# Nanobody substitutions at the interface with a cyclic nucleotide-binding protein

The target was a cyclic nucleotide-binding domain-containing protein from unclassified Elusimicrobiota.

Target sequence: MAIKPTLKNLFFDKEFEEKVKFLQNIPIFEGLNKGALGKITGIIYSKKYAADEIIFEEGKVGKALFIVSSGEVAIHKATGENDSKILAKLGPGSFFGEMALLEELPRSATAKTTQETTLFLIYKVKFDWFMERDPRVGLKVIFNLAKVLSARLRETSEFFAKTL

Starting nanobody sequence: QVQLVESGGGSVQPGESLRLSCQASGRDSGFNIRAWYRQAPGKQRELVARISRSGSAKYGDSAWGRFTISRDNTRNTVYLQMTSLNVEDTAVYYCNGLRPLRDMPWLIDEYWGRGTQVTVSS

Co-folded model of the target and the binder:
């Protein structure tokens, strides 16, 4: 019997290819080839959330970056003792909490799902371990993160200059 | 936790002047301090003056012609010079600012100081 790949192997190949294709579109992974993205999938944890489930709370120390695979996340900022406002809603392809890879500061807002949501997580501990093991891929990811942060800083600076 | 801090409030007589100042605690240079608001007892908070980082200003109706907002970007400080004060100016004065979230700096939130009391009485 020369069934290679098996049906099981075919599903793994398809699932892997879909994950890699999704990750290629994430700005922090820009320019990584399939081999590099394959290595990144090895440090990704997938977690499913129900609607209205808290992902992390304002004031807690952040330990992971999050990527929205499916569903939607709302970013809430406290406005009073039992009040909050929504600063953003994030759909598939968005990432947030990325500063946890760089700094160990308290979260500035609460992240909460608005519907059934699947997130990809990269824990700082796993990312630091990956950086030591594959510094070439790690450098590309860090450089891409720096470019995203630089662009966002520029946008914020322009907003402050114009806003009255 | 970082806060906006007002100073310069107090009690004065009608016709006198006061100068309010607002700075971020801990010398947080990430704040864009931009406005003064006030709230008199039993009234809603209202805009007094707003200023852009480049220095362009806008005034609420009650402040126009009597108050001047200014900023010192090297100190990250915003001022409100109040002249020709009258009893109707009695209120708690709040400064207002914007800051990117530290761990999601592409999101901007609004912050308020605790306020400083200004009382004008004869």

All structures and effects on binding were predicted by computation, and none was measured.

## CDR3 and its flanking contacts

The first trial made Met104→Phe in CDR3 of the starting nanobody, the initial working design (numbering is sequential along each chain). Met104 lay against target Phe56, Ile75 and Phe96. The substitution was predicted to spare affinity and was not kept. Phenylalanine retained those partners and added target Ala109, suggesting that this hydrophobic pocket accepted either side chain.

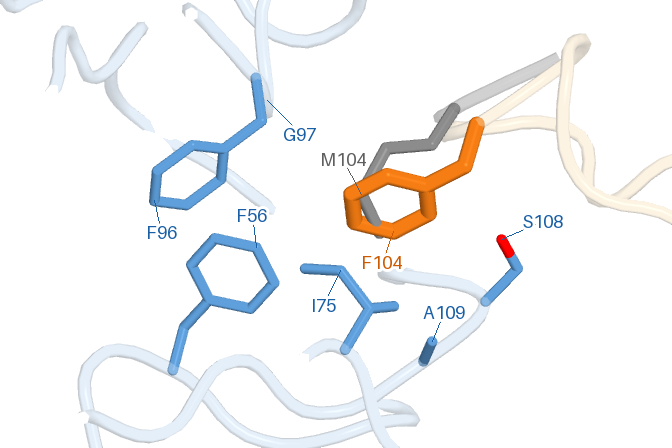
Met104→Phe, with the old side chain in gray, the new one in orange, and target residues including Phe56, Ile75 and Phe96 in blue. In every panel, a dashed line is a polar contact in that particular model; the text goes by what most predictions agree on, which may be fewer bonds.

The next trial combined Gly30→Ser, Asn32→Gln, Ser56→Tyr and Leu101→Val. Asn32 and, marginally, Gly30 met target Phe160, Ser56 grazed target Leu164, and Leu101 rested on target Leu87 and Ser108. With these substitutions, the binder was expected to bind far less tightly, and they were dropped. No reliable complex was obtained, so the cause could not be located.

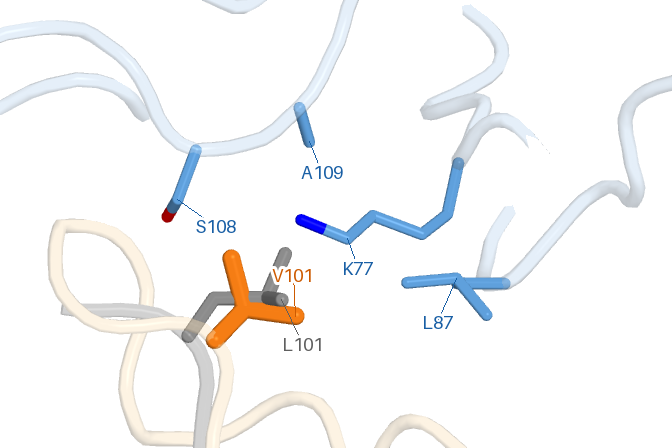
Leu101→Val beside target Leu87 and Ser108.

Ser56→Arg and Leu101→Phe were then tried with Ile108→Asp and Tyr111→His. Ile108 contacted target Phe159 and Phe160, while Tyr111 just reached target Lys77. For predicted binding, the set was strongly detrimental and was discarded. The binder's placement became uncertain. A charge beside aromatic rings was a plausible cost, although it was not tested alone.

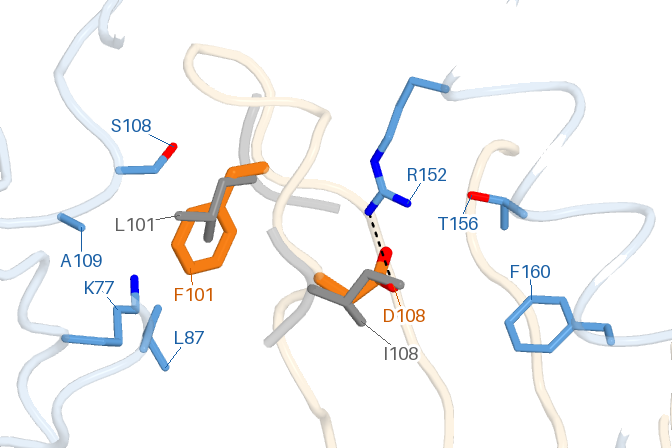
Leu101→Phe and Ile108→Asp with target Leu87, Ser108, Thr156 and Phe160.

Asp103→Tyr replaced a residue that formed a salt bridge with target Arg107 and hydrogen bonds to target Ser108, including its backbone. The computed consequence was greatly weakened binding, so aspartate stayed. No dependable pose emerged, probably because a bulky, neutral ring could not reproduce the polar interactions of a compact carboxylate.

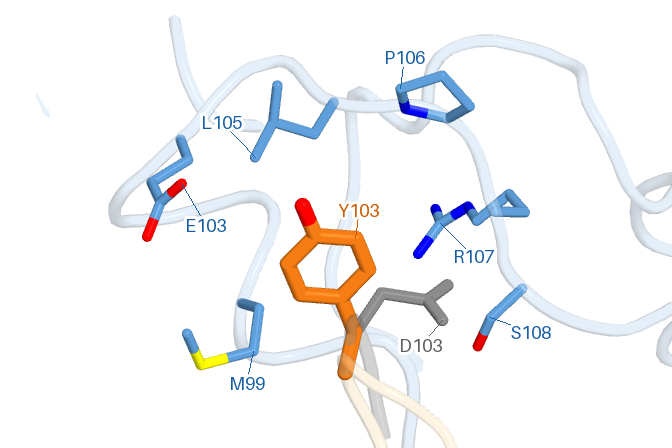
Asp103→Tyr near target Arg107 and Ser108.

Gly30→Tyr, Arg53→Asn, Ser54→Tyr and Leu101→Pro followed. Of the newly varied residues, Arg53 leaned on target Phe160 and Ser54 brushed target Ala161. Modelled binding worsened sharply, and the set was rejected. The complex was too uncertain to interpret. Proline may have distorted CDR3, but the other substitutions could also have contributed.

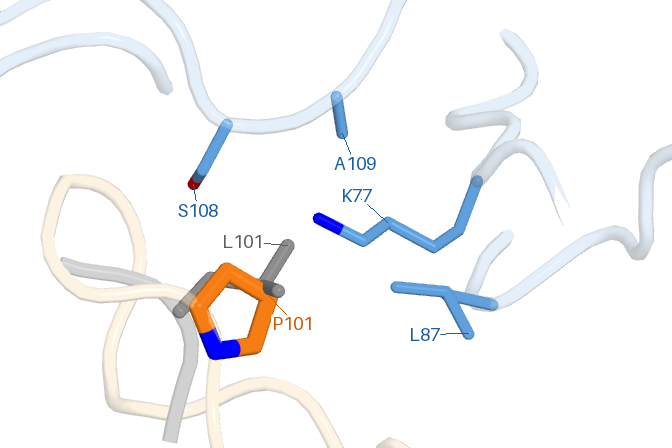
Leu101→Pro beside target Leu87, Ser108 and Ala109.

## CDR2 and the residues facing target Ser108

Arg50→Leu altered a CDR2 residue that lay against target Leu164 and hydrogen-bonded to its backbone. The variant and the working design were predicted to bind about equally, so arginine remained. Leucine kept the packing, and binder Arg34 took over the hydrogen bonding, which may have offset the loss.

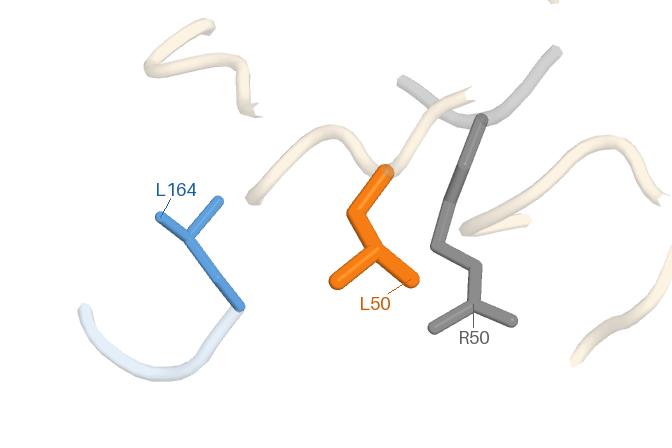
Arg50→Leu next to target Leu164.

Another trial joined Ser52→Leu, Leu101→Ile, Asp103→Glu and Asp109→Gly. Ser52 skimmed target Ala161, Thr163 and Leu164, while Asp109 touched target Lys77 and formed a salt bridge with target Lys85. The substitutions severely compromised predicted affinity and were not kept. No pose could be trusted. Lengthening one acidic side chain and deleting another may have disrupted their charge pairing.

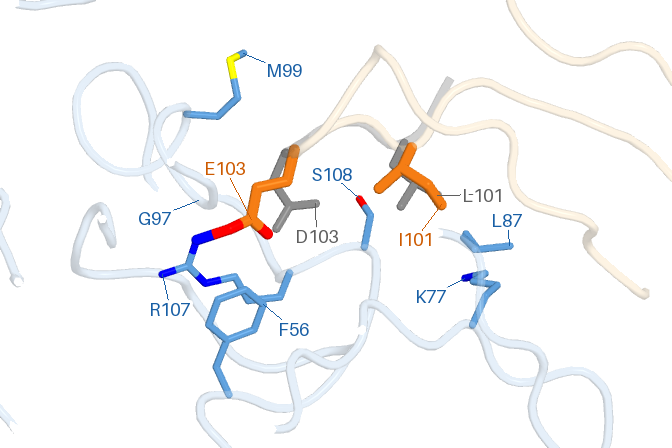
Asp103→Glu and Leu101→Ile with target Leu87, Arg107 and Ser108.

Arg102→Lys changed a residue whose backbone hydrogen-bonded to target Ser108. With lysine, the binder was expected to bind about as tightly, and the working design stood. The bond persisted, as would be expected of a main-chain interaction.

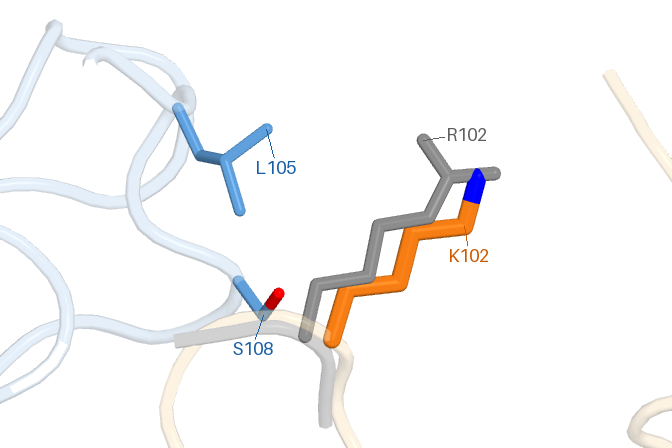
Arg102→Lys near target Leu105 and Ser108.

Leu101→Asp was tried alone, replacing the side chain that rested on target Leu87 and Ser108. It was neutral for predicted binding and was not adopted. Aspartate traded that packing for a hydrogen bond to target Ser108, while binder Asp103 lost a bond to the same serine. Leucine thus appeared dispensable, which cautioned against blaming this position for the earlier combined losses.

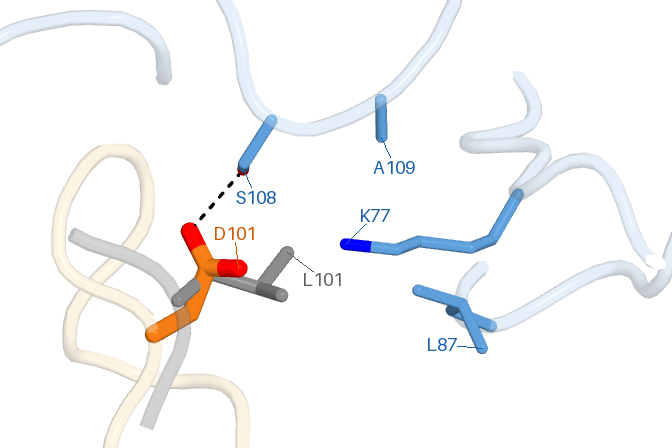
Leu101→Asp beside target Lys77, Leu87 and Ser108.

## The middle of CDR3

Asn32→His, Ser56→Lys and Leu101→Lys were combined with Pro105→Gly, at a proline that touched target Met99. The predicted consequence was much weaker binding, and none was retained. The binder could not be placed reliably. Glycine may have loosened the loop, but its effect was not separable from the rest.

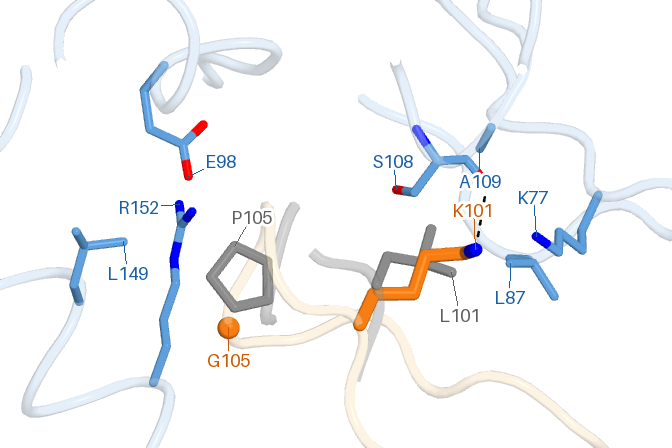
Leu101→Lys and Pro105→Gly with target Leu87, Ser108, Leu149 and Arg152.

The next trial made Ile33→Leu, Ser56→Thr, Pro105→Phe and Leu107→Ile. Ile33 had no stable target contact, Ser56 grazed target Leu164, Pro105 met target Met99, and Leu107 lay against target Ile75, Leu87 and Ala88. Modelled binding improved, and all four entered the working design.

Phe105 kept target Met99, reached target Leu149, Arg152 and Leu153, and hydrogen-bonded through its backbone to target Thr156. Thr56 settled against target Leu164, and Ile107 preserved leucine's partners. The ring's broader coverage of the target helix was a likely contributor, though no variant isolated it.

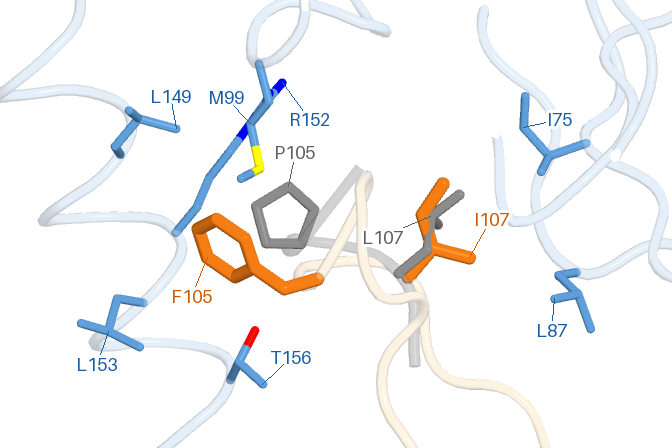
Pro105→Phe and Leu107→Ile among target Ile75, Leu87, Met99, Leu149, Arg152 and Leu153.

Asp103→Phe revisited the aspartate, which still bonded to target Arg107 and Ser108. Against the new working design, the variant was predicted to bind far more weakly and was discarded. As with tyrosine, no credible complex resulted, again suggesting a need for the carboxylate.

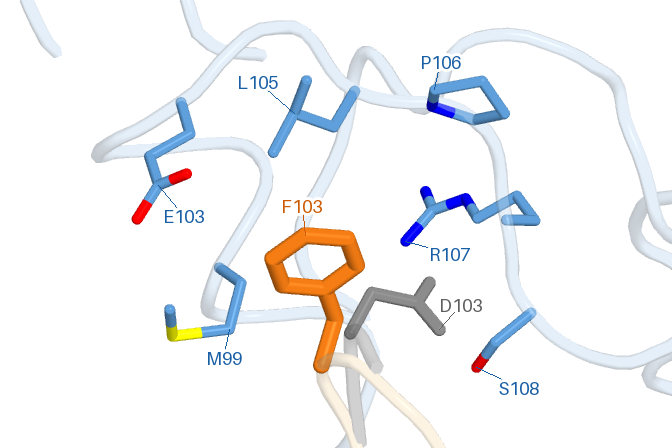
Asp103→Phe near target Arg107 and Ser108.

## Around the target's C-terminal end

Lys58→Asn changed a CDR2 residue that rested on target Leu164. The substitution greatly boosted predicted affinity and was carried forward. Asparagine kept that contact and added a hydrogen bond to the Leu164 backbone. Binder Leu33 now met target Phe160, Thr163 and Leu164, although binder Leu98 and Trp106 lost some contacts. The shorter, neutral side chain probably let this end of the target sit closer to CDR1.

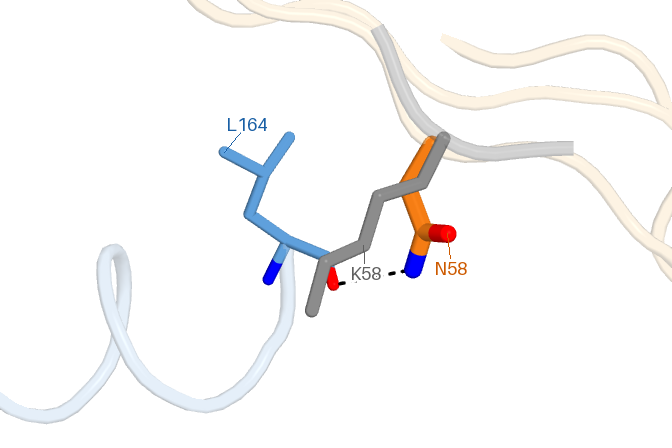
Lys58→Asn beside target Leu164, with the old binder laid onto the new pose.

Arg50→Asn, Asp103→Leu, Phe105→Tyr and Ile108→Leu were then combined. Arg50 engaged target Thr163 and Leu164, and the CDR3 residues held the contacts described above. With this set, the binder was expected to bind far less tightly, so it was dropped. Its pose was unresolved. Losing Asp103 could have sufficed, given the single substitutions there, so the other changes could not be judged.

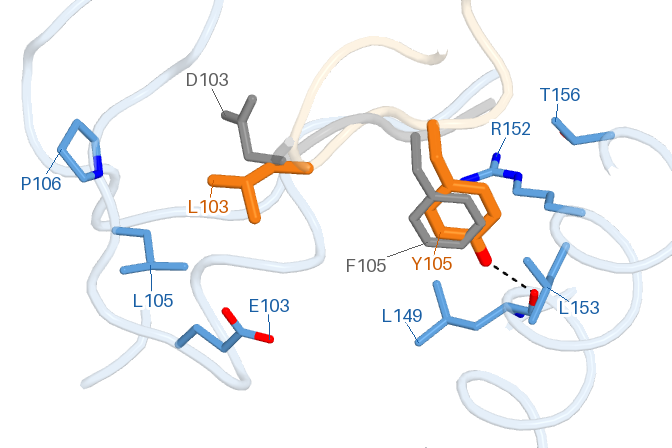
Phe105→Tyr and Asp103→Leu with target Pro106, Leu149, Arg152 and Leu153.

Leu98→Phe enlarged a CDR3 residue that now only brushed target Phe160 and Thr163. For computed binding it was strongly detrimental, and leucine stayed. The ring contacted target Phe159 and Phe160, but binder Leu33 lost its packing against target Phe160, Thr163 and Leu164. The added bulk apparently displaced a more valuable interaction.

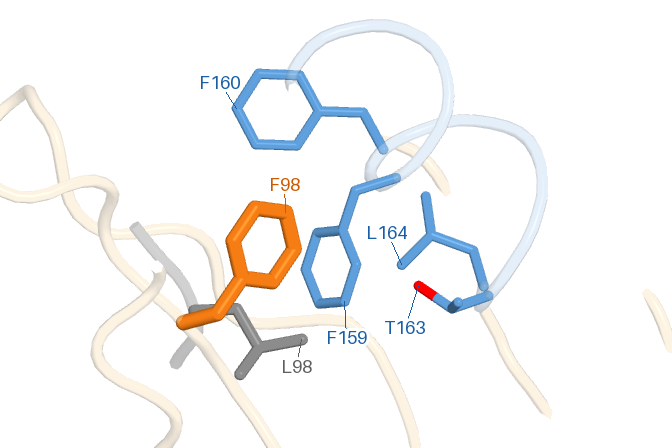
Leu98→Phe among target Phe159, Phe160, Thr163 and Leu164.

Arg34→Met replaced a CDR1 residue with no persistent target contact. Predicted binding improved, and the substitution was kept. Methionine made no lasting contact either, so the contacts did not explain the gain.

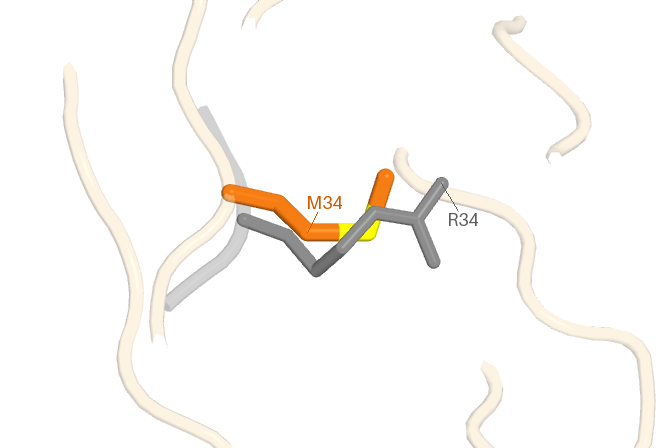
Arg34→Met, with no target residue close enough to be drawn.

## The resulting interface

The best design carried Ile33→Leu, Arg34→Met, Ser56→Thr, Lys58→Asn, Pro105→Phe and Leu107→Ile, and was predicted to bind far more tightly than the starting nanobody.

Final sequence: QVQLVESGGGSVQPGESLRLSCQASGRDSGFNLMAWYRQAPGKQRELVARISRSGTANYGDSAWGRFTISRDNTRNTVYLQMTSLNVEDTAVYYCNGLRPLRDMFWIIDEYWGRGTQVTVSS

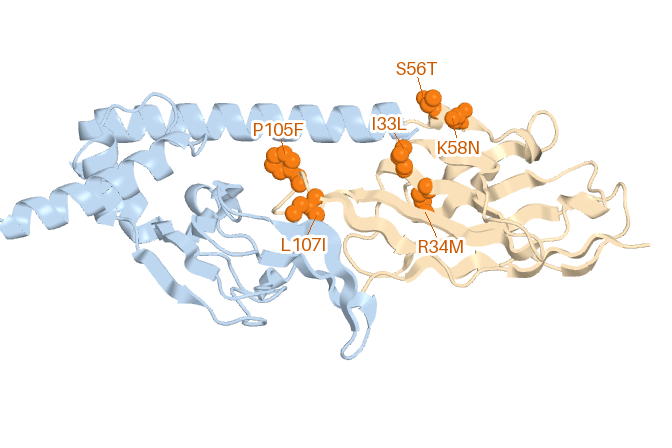
The final complex, with the target in pale blue, the binder in pale orange and side chains that differ from the start as orange spheres.

In CDR3, the predictions favored aspartate at binder position 103, paired with target Arg107 and Ser108, alongside a run of hydrophobic side chains. These were methionine or phenylalanine at 104 for the pocket at target Phe56 and Phe96, phenylalanine at 105 along target Leu149 and Leu153, and aliphatic residues at 107 and 108 against target Leu87 and Phe160, respectively. Binder positions 101 and 102 tolerated the single substitutions tried.

Around target Phe160, Thr163 and Leu164, the predictions favored binder Asn58 for backbone hydrogen bonding, accompanied by packing from Leu33 and Thr56, with Met34 preferred for reasons unknown. They argued against replacing binder Asp103, and against aromatic bulk at binder position 98 that came at the expense of Leu33's contacts.